The target is 8-oxo-dGTP diphosphatase.

Target sequence: MTHPVQLSAVLLVDRDGALLLQLRDEHAPNYPNIWGLPGGHVEPGETPEQAAPRELLEETALRPDEPLRLFETQHLPEHNLVKHYFYGPTSAVQDDVVVGEGAAIVFVAAGEVFDGRTFTPGTRQTLERFLASPQYAALAARS

Starting binder: RDYLLKYLAAEILDLAKDEGNSRLVAIISISQEDLNYTAEEAKELFRKYNSDFFDSGDFDVEAEKDGNTITFYIYRV

Here is the predicted structure of the unmutated complex.
Amino acid sequence: MTHPVQLSAVLLVDRDGALLLQLRDEHAPNYPNIWGLPGGHVEPGETPEQAAPRELLEETALRPDEPLRLFETQHLPEHNLVKHYFYGPTSAVQDDVVVGEGAAIVFVAAGEVFDGRTFTPGTRQTLERFLASPQYAALAARS
Amino acid sequence: RDYLLKYLAAEILDLAKDEGNSRLVAIISISQEDLNYTAEEAKELFRKYNSDFFDSGDFDVEAEKDGNTITFYIYRV
Repeated sequence: MTHPVQLSAVLLVDRDGALLLQLRDEHAPNYPNIWGLPGGHVEPGETPEQAAPRELLEETALRPDEPLRLFETQHLPEHNLVKHYFYGPTSAVQDDVVVGEGAAIVFVAAGEVFDGRTFTPGTRQTLERFLASPQYAALAARS
Repeated sequence: RDYLLKYLAAEILDLAKDEGNSRLVAIISISQEDLNYTAEEAKELFRKYNSDFFDSGDFDVEAEKDGNTITFYIYRV
């Protein structure tokens, strides 16, 4: 039986309540409409909880201020994917972000997250649930 | 297709990471074209496939369906 690919992704919330979003490198800058969250594959011998901060650090140079917590596990059988979404706060600002080649990684205000953006599979639905959640509200109230 | 709901059951074992006092333990969702369960049918199957977990009486589940997505919310009782 084929097991689905396991991904971890991070819903990182800054002091102003903005979310860190990532534009995929696969598209030329003139087509910047496929967005996602920092994240990647869970490696052999690793848990999803371990993969989330590792991928965040690798892709953005950021560390979470607190241990990341699980928000949602999302099954996408037609894509052969299981995505684990973790969340947490950061004191980091845009200038702290180190972007890998060809990707844009930006903090986006909650009210602007969906403006003109197309997301990787499943990401929009989780973002909608998270932004409506008490978990997000608690982080956003810290400002 | 029933194996997908049973596979989702394995995720419950990983839910022990809730270190807070929140009643909500986990959110588990599945999105699939032609997912033909109602939310109530999915909830009942989820309980059935996870009876070892739910029979203790310490946890309960609710389900919602929106289009091709069913979302399970698992609570401490």

All structures and binding outcomes here are computed predictions rather than measurements.

## Variant 1: S56D/D66E

S56D/D66E versus the starting binder: predicted to be far worse. Neither binder residue, Ser56 in a loop or Asp66 in strand 2, steadily touches the target, yet the variant cannot be placed reliably. The contacts don't explain why. The start remains the incumbent, meaning the best design so far and the basis for the next variant.

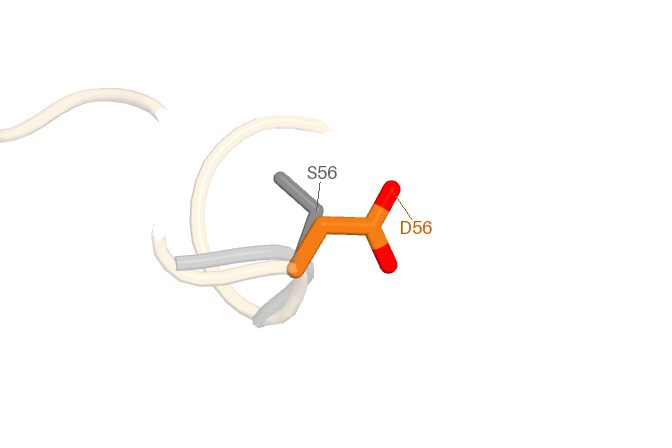
S56D overlaid on the earlier pose, old side chain gray and new orange, with no target residue (otherwise blue) close enough to draw. These views use one predicted model apiece and draw its polar contacts as dashes; only those that persist from model to model count as bonds in the text.

## Variant 2: E11D/D14R/T71S

What E11D/D14R/T71S does to predicted binding is improve it greatly, making this the incumbent. In binder helix 1, Arg14 forms a salt bridge with target Glu49, which the old aspartate could not do. The shorter Asp11 gives up packing against target Thr73 and His75, only grazing Thr73 and His84.

In strand 3, binder Ser71 turns a marginal contact with target Arg129 into a hydrogen bond, while binder Leu24 picks up target Pro134 and Gln135. The charge reversal is an appealing explanation, but no mutation is tested alone.

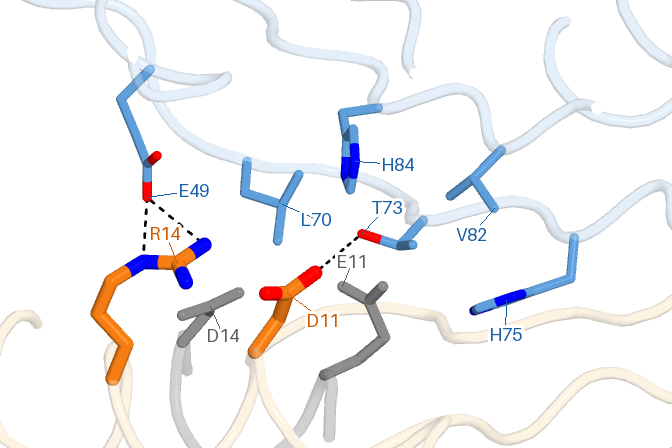
E11D/D14R with target Glu49, Leu70, Thr73, His75, Val82 and His84.

## Variant 3: A9Q/D18S/Q32A

Due to A9Q/D18S/Q32A, the modelled interaction is badly undermined, so the incumbent stays. Binder positions 9 (loop) and 18 (helix 1) have no steady contact before or after. The binder's loop residue Gln32 rests against target Pro77 and Glu78, which alanine scarcely reaches. Binder Leu24 and Ile27 also lose packing, so the damage may be distributed.

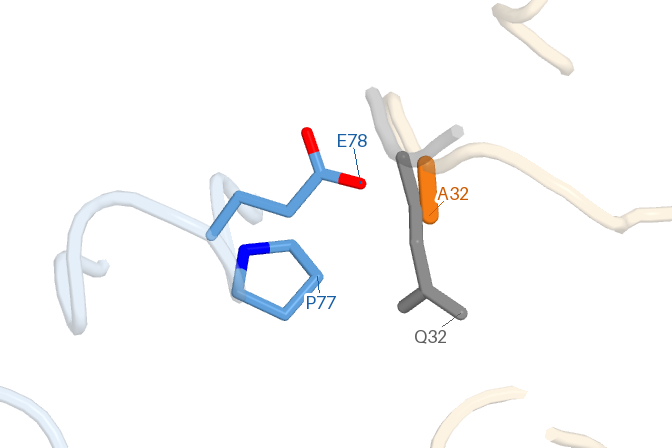
Q32A beside target Pro77 and Glu78.

## Variant 4: E19S/Q32A

E19S/Q32A against the incumbent: far worse in the prediction, and dropped. Binder loop position 19 loses its faint contact with target Arg69, and Ala32 again only skims target Pro77 and Glu78. The binder also loses the Arg14 salt bridge and Leu24's backbone hydrogen bond to target Gln135.

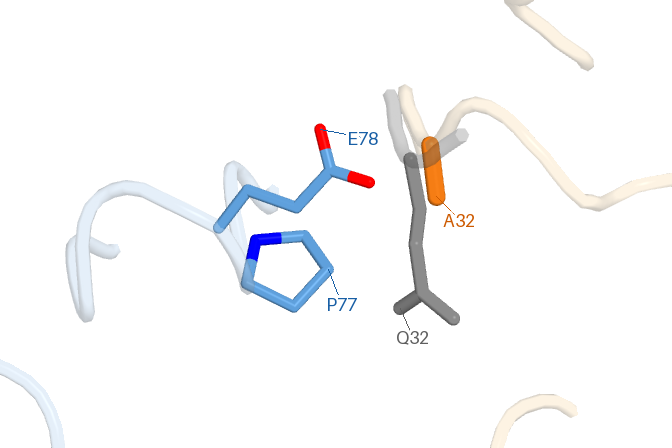
Q32A with target Pro77 and Glu78.

## Variant 5: L4D/E19S

L4D/E19S improves predicted binding and is carried forward. Binder loop position 4 has no steady contact in either design, while Ser19 brushes target Tyr87 as well as Arg69.

The larger changes lie elsewhere: binder Tyr3, Ile12 and Leu15 gain packing against target Pro77, Leu70 and Glu49, respectively. The binder loses the Arg14 salt bridge and the hydrogen bonds from Thr69 and Ser71. Nonpolar packing may outweigh those polar links, though neither mutation can be credited separately.

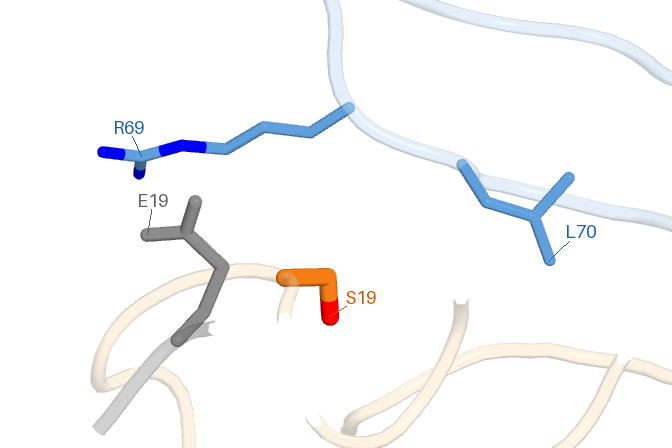
E19S near target Arg69 and Leu70, with the old binder overlaid on the new pose.

## Variant 6: D18S/S22D/Q32A

With D18S/S22D/Q32A, the predicted interaction is severely weakened, and the incumbent holds. Beforehand, binder loop residue Ser22 grazes target Pro134 and Gln135, and binder Gln32 lies against target Pro77 and Glu78. No dependable arrangement emerges afterward, so the new contacts are unknown.

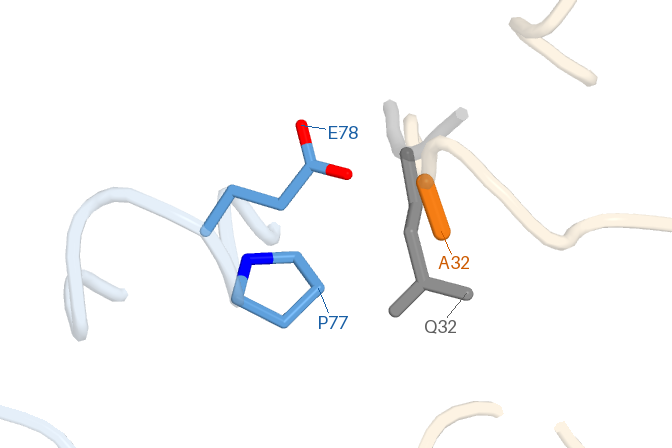
Q32A overlaid on the earlier pose, by target Pro77 and Glu78.

## Variant 7: D18S/S56T

D18S/S56T compared with the incumbent: predicted worse, and not kept. Binder Ser18 just reaches target Arg69, while position 56 stays out of contact. The binder's Arg14 salt bridge returns and its Leu15 moves from target Glu49 to Leu70, but its Ile12 leaves Leu70 and its Leu24 leaves target Pro134. The bridge apparently cannot compensate.

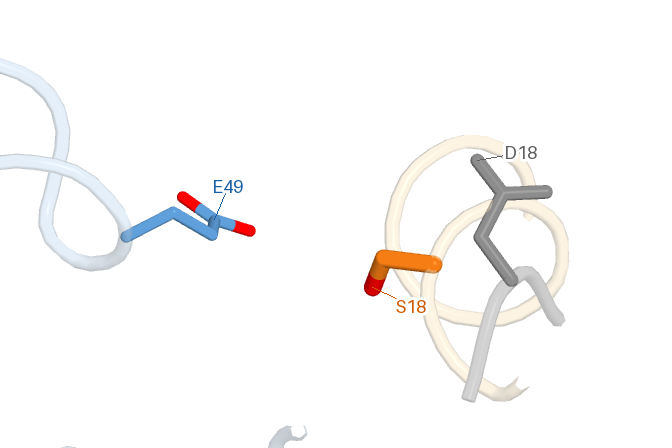
D18S near target Glu49.

## Variant 8: S22D/R23K

What S22D/R23K does to modelled binding is reduce it sharply, so it is discarded. In this binder loop, Asp22 loses serine's light touch on target Pro134 and Gln135, while Lys23 meets target Pro32 where arginine had no steady partner. The binder shifts, and its Ile12 and Leu15 come off target Leu70 and Glu49, probably a poor trade.

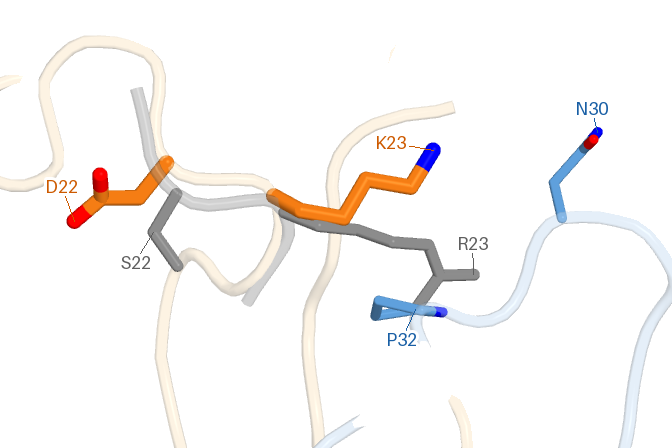
S22D/R23K near target Asn30 and Pro32, with the old binder overlaid on the new pose.

## Variant 9: D18S/Q32A

Due to D18S/Q32A, the computed interaction is undermined, and the incumbent stands. Binder Ser18 gains no contact, Ala32 keeps only a trace of the packing against target Pro77 and Glu78, and binder Ile12 leaves target Leu70. Nothing visible offsets the losses.

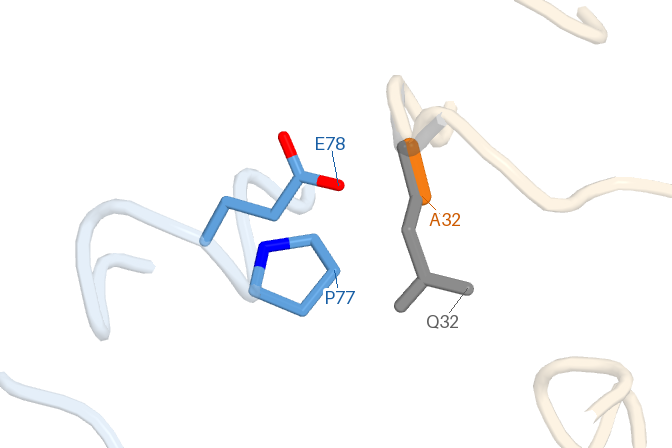
Q32A next to target Pro77 and Glu78.

## Variant 10: A16W/S29Q

A16W/S29Q versus the incumbent: predicted far worse, and rejected. Binder Ala16 in helix 1 sits against target Leu70; tryptophan loses that contact, perhaps because it is too bulky to fit.

In strand 1, binder Gln29 keeps the backbone hydrogen bonds to target Thr73 and His75, but exchanges serine's bond to target Glu72 for packing against Gln74 and Arg129. Binder Asp11 gains a hydrogen bond to target His75, while binder Ile12 and Leu15 lose packing.

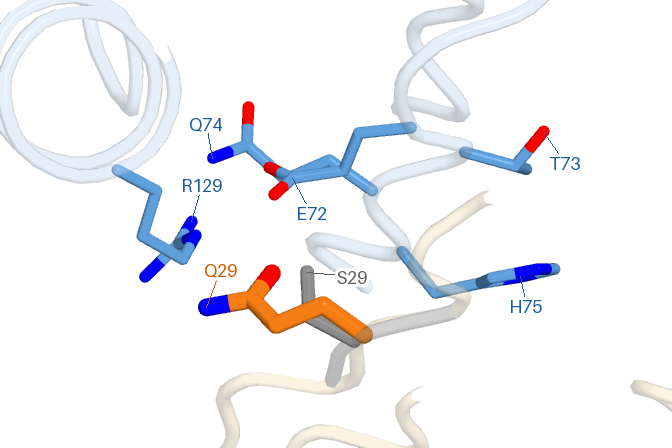
S29Q among target Glu72, Thr73, Gln74, His75 and Arg129.

## Variant 11: D18S/N21D/Q32A

D18S/N21D/Q32A reduces predicted binding and is set aside. Binder position 18 and loop position 21 remain without steady contacts, and Ala32 retains target Pro77 but not Glu78. Binder Ser22 gains a hydrogen bond to target Gln135, while binder Ile12 loses target Leu70.

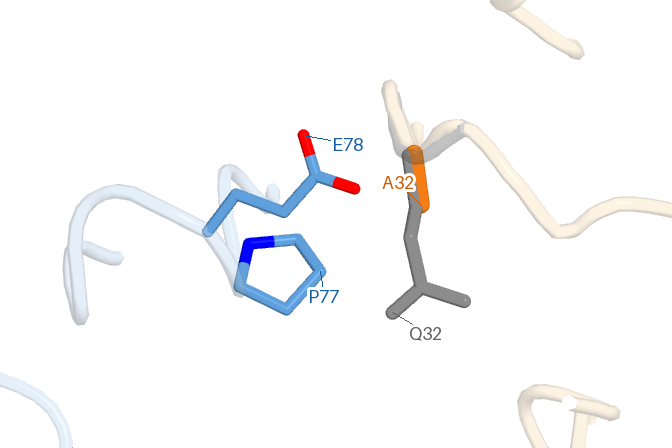
Q32A alongside target Pro77 and Glu78.

## Variant 12: D18S/S22D

With D18S/S22D, the modelled interaction is weakened, leaving the incumbent in place. The new contacts look attractive: binder Ser18 hydrogen-bonds to the backbone of target Leu70, and binder Asp22 forms a salt bridge with target Arg69 and a hydrogen bond with Tyr87. The binder's Arg14 bridge returns too.

However, binder Ile12, Leu15 and Leu24 lose target Leu70, Glu49 and Pro134, respectively. Polar groups must shed water to pair, so they may repay less than that packing did. Variant 6 differs only by Q32A and fares worse still.

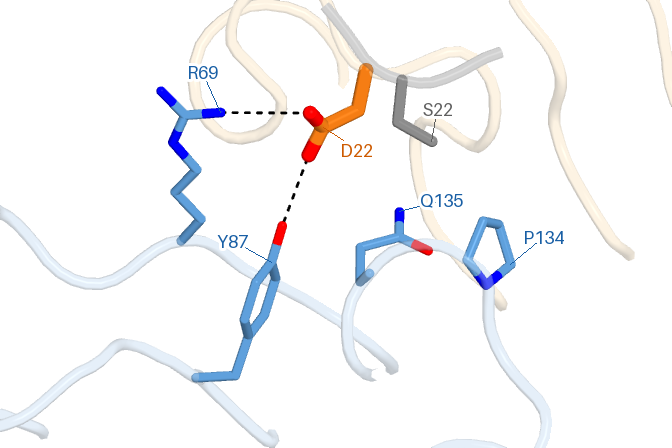
S22D with target Arg69, Tyr87, Pro134 and Gln135.

## Variant 13: A16M/L24M/T69A

A16M/L24M/T69A against the incumbent: computed to be worse, and dropped. Binder Met16, like tryptophan, loses target Leu70. In the loop, binder Met24 keeps its packing and backbone bond with target Gln135 but misses Pro134, which branched leucine may fit better. Binder Ala69 in strand 3 loses a glancing contact with target Arg129. Helix packing again gives way to the binder's Arg14 bridge.

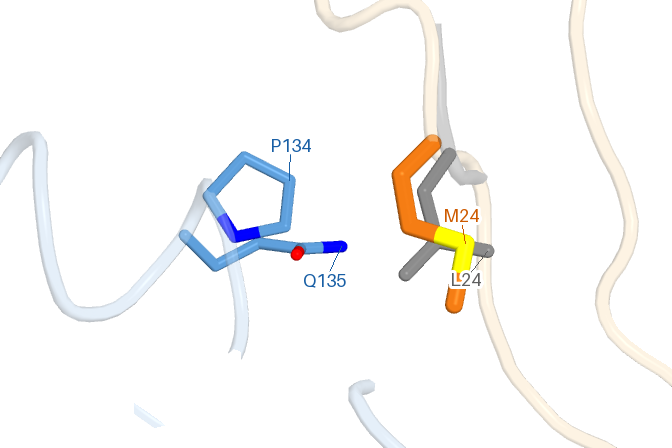
L24M beside target Pro134 and Gln135.

## Variant 14: I12V/L24A/I30V

What I12V/L24A/I30V does to expected binding is reduce it, so the incumbent stays. All three binder side chains shrink. Val12 no longer reaches target Leu70 or His84, and Ala24 retains only a faint contact with target Gln135. Binder Val30 in strand 1 still covers target His75 and Pro77, making the other two mutations the likelier causes.

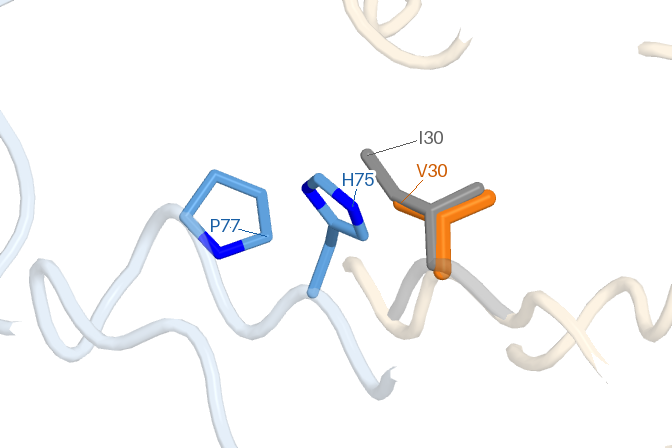
I30V with target His75 and Pro77.

## Variant 15: A26G/Q32A

Under A26G/Q32A, the predicted interaction is about as strong as before, and the incumbent is retained. Binder Gly26 in strand 1 lacks the methyl that met target Leu70 and only grazes Phe71; binder Ala32 keeps target Pro77 alone. Binder Ile12 and Leu15 lose packing, but new contacts from binder Asp11 to target Thr73 and His75, and from binder Arg14 to target Glu49, may compensate.

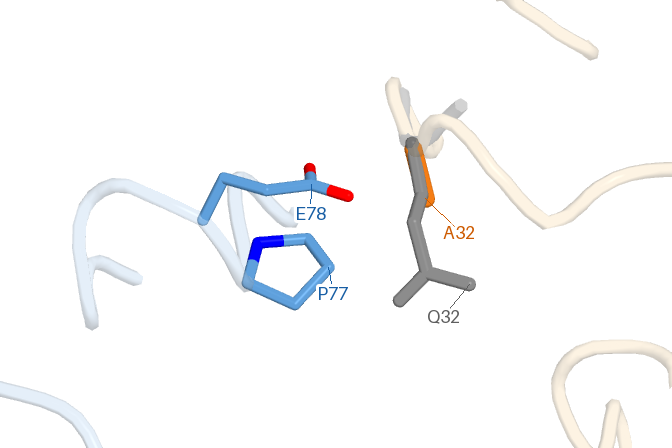
Q32A near target Pro77 and Glu78.

## Variant 16: A9Q/D18S

A9Q/D18S versus the incumbent: predicted far worse, and discarded. Binder Gln9 loses alanine's light contact with target His75, and binder Ser18 only brushes target Glu49. The binder moves, losing the packing its Tyr3, Ile12 and Leu15 gained in variant 5. Position 9 may have little room for a long side chain.

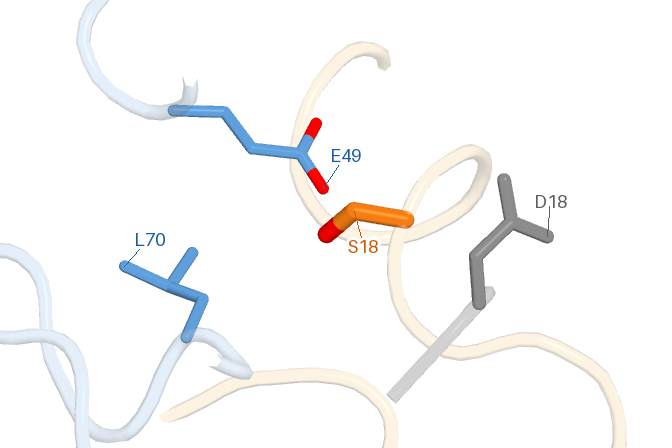
D18S with target Glu49 and Leu70.

## Variant 17: D18S/N21D

D18S/N21D does essentially nothing to predicted binding and is not adopted. Binder position 18, previously out of contact, now hydrogen-bonds to target Glu49 and pairs backbones with target Leu70; binder Asp21 finds no partner. Restored hydrogen bonds from binder Thr69 and Ser71 may help balance lost Ile12 and Leu15 packing. Variant 11 adds only Q32A and does worse, supporting glutamine in this background.

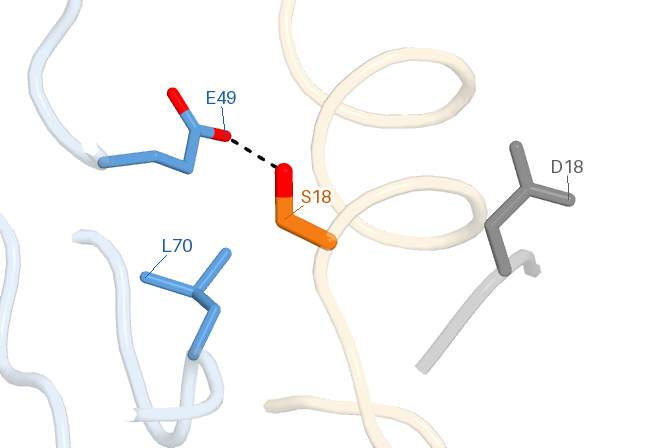
D18S by target Glu49 and Leu70, with the old binder overlaid on the new pose.

## Variant 18: A9R/Q32A

Due to A9R/Q32A, the modelled interaction is heavily undermined, and the incumbent holds. The binder gains a long, charged side chain near target His75 and loses the glutamine that met target Pro77 and Glu78. Crowding at position 9 would fit both A9Q variants too, but there is no trustworthy placement to check.

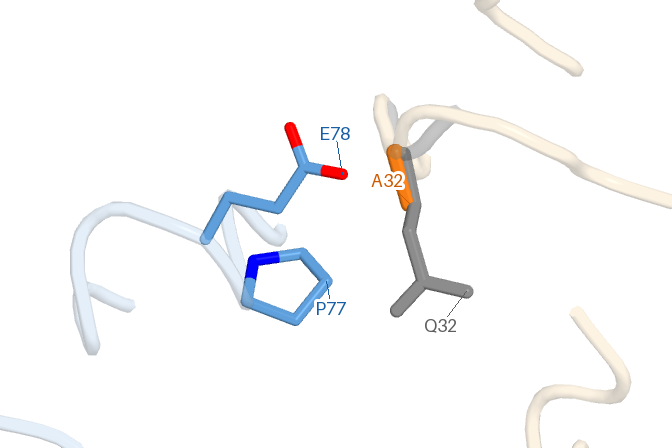
Q32A and target Pro77 and Glu78.

## Variant 19: I12E/A16M

I12E/A16M against the incumbent: predicted far worse, and rejected. Both original binder residues rest on target Leu70, with Ile12 also reaching target His84. The variant has no reliable docked position. Plausibly, a carboxylate suits this nonpolar patch poorly and methionine crowds it.

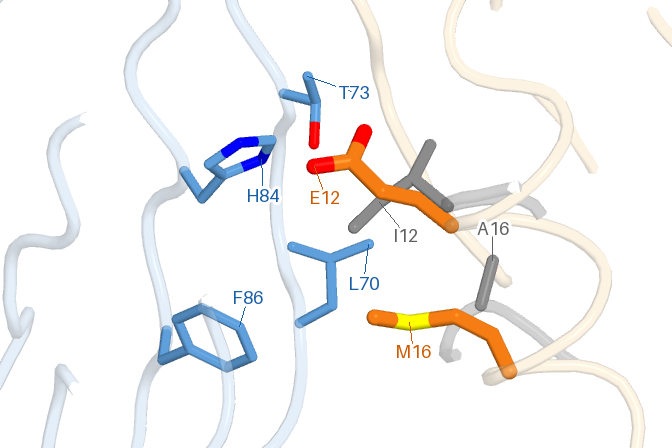
I12E/A16M overlaid on the earlier pose, with target Leu70, Thr73, His84 and Phe86.

## What the target wants

The best design overall is variant 5, carrying L4D/E11D/D14R/E19S/T71S. It is predicted to bind far better than the start, with a confidently modelled interface.

Final binder: RDYDLKYLAADILRLAKDSGNSRLVAIISISQEDLNYTAEEAKELFRKYNSDFFDSGDFDVEAEKDGNTISFYIYRV

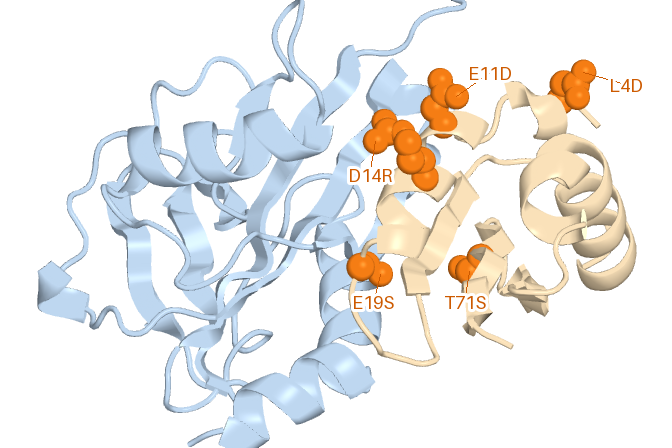
The final complex, target pale blue and binder pale orange, with side chains changed from the start as orange spheres.

The predictions favor a binder strand whose Ile27, Ser29 and Ser31 pair backbones with target Phe71, Thr73 and His75. Small, polar Ser29 also bonds to target Glu72, and either isoleucine or valine at binder position 30 covers target His75 and Pro77.

Around that strand, they favor closely fitted nonpolar side chains: binder Ile12, Ala16 and Ala26 on target Leu70, Leu15 on target Glu49, Leu8 on target His75, Tyr3 on target Pro77, and Leu24 on target Pro134 and Gln135. Binder position 32 generally does best with glutamine's reach to target Pro77 and Glu78, although alanine is tolerated alongside A26G.

Since the mutations come in groups, the cautions are inferences. The predictions disfavor enlarging binder Ala9 or Ala16, shortening or charging Ile12, replacing Leu24, and putting aspartate at position 22. In variants of the best design, extra salt bridges and hydrogen bonds that come at the cost of its packing at most break even.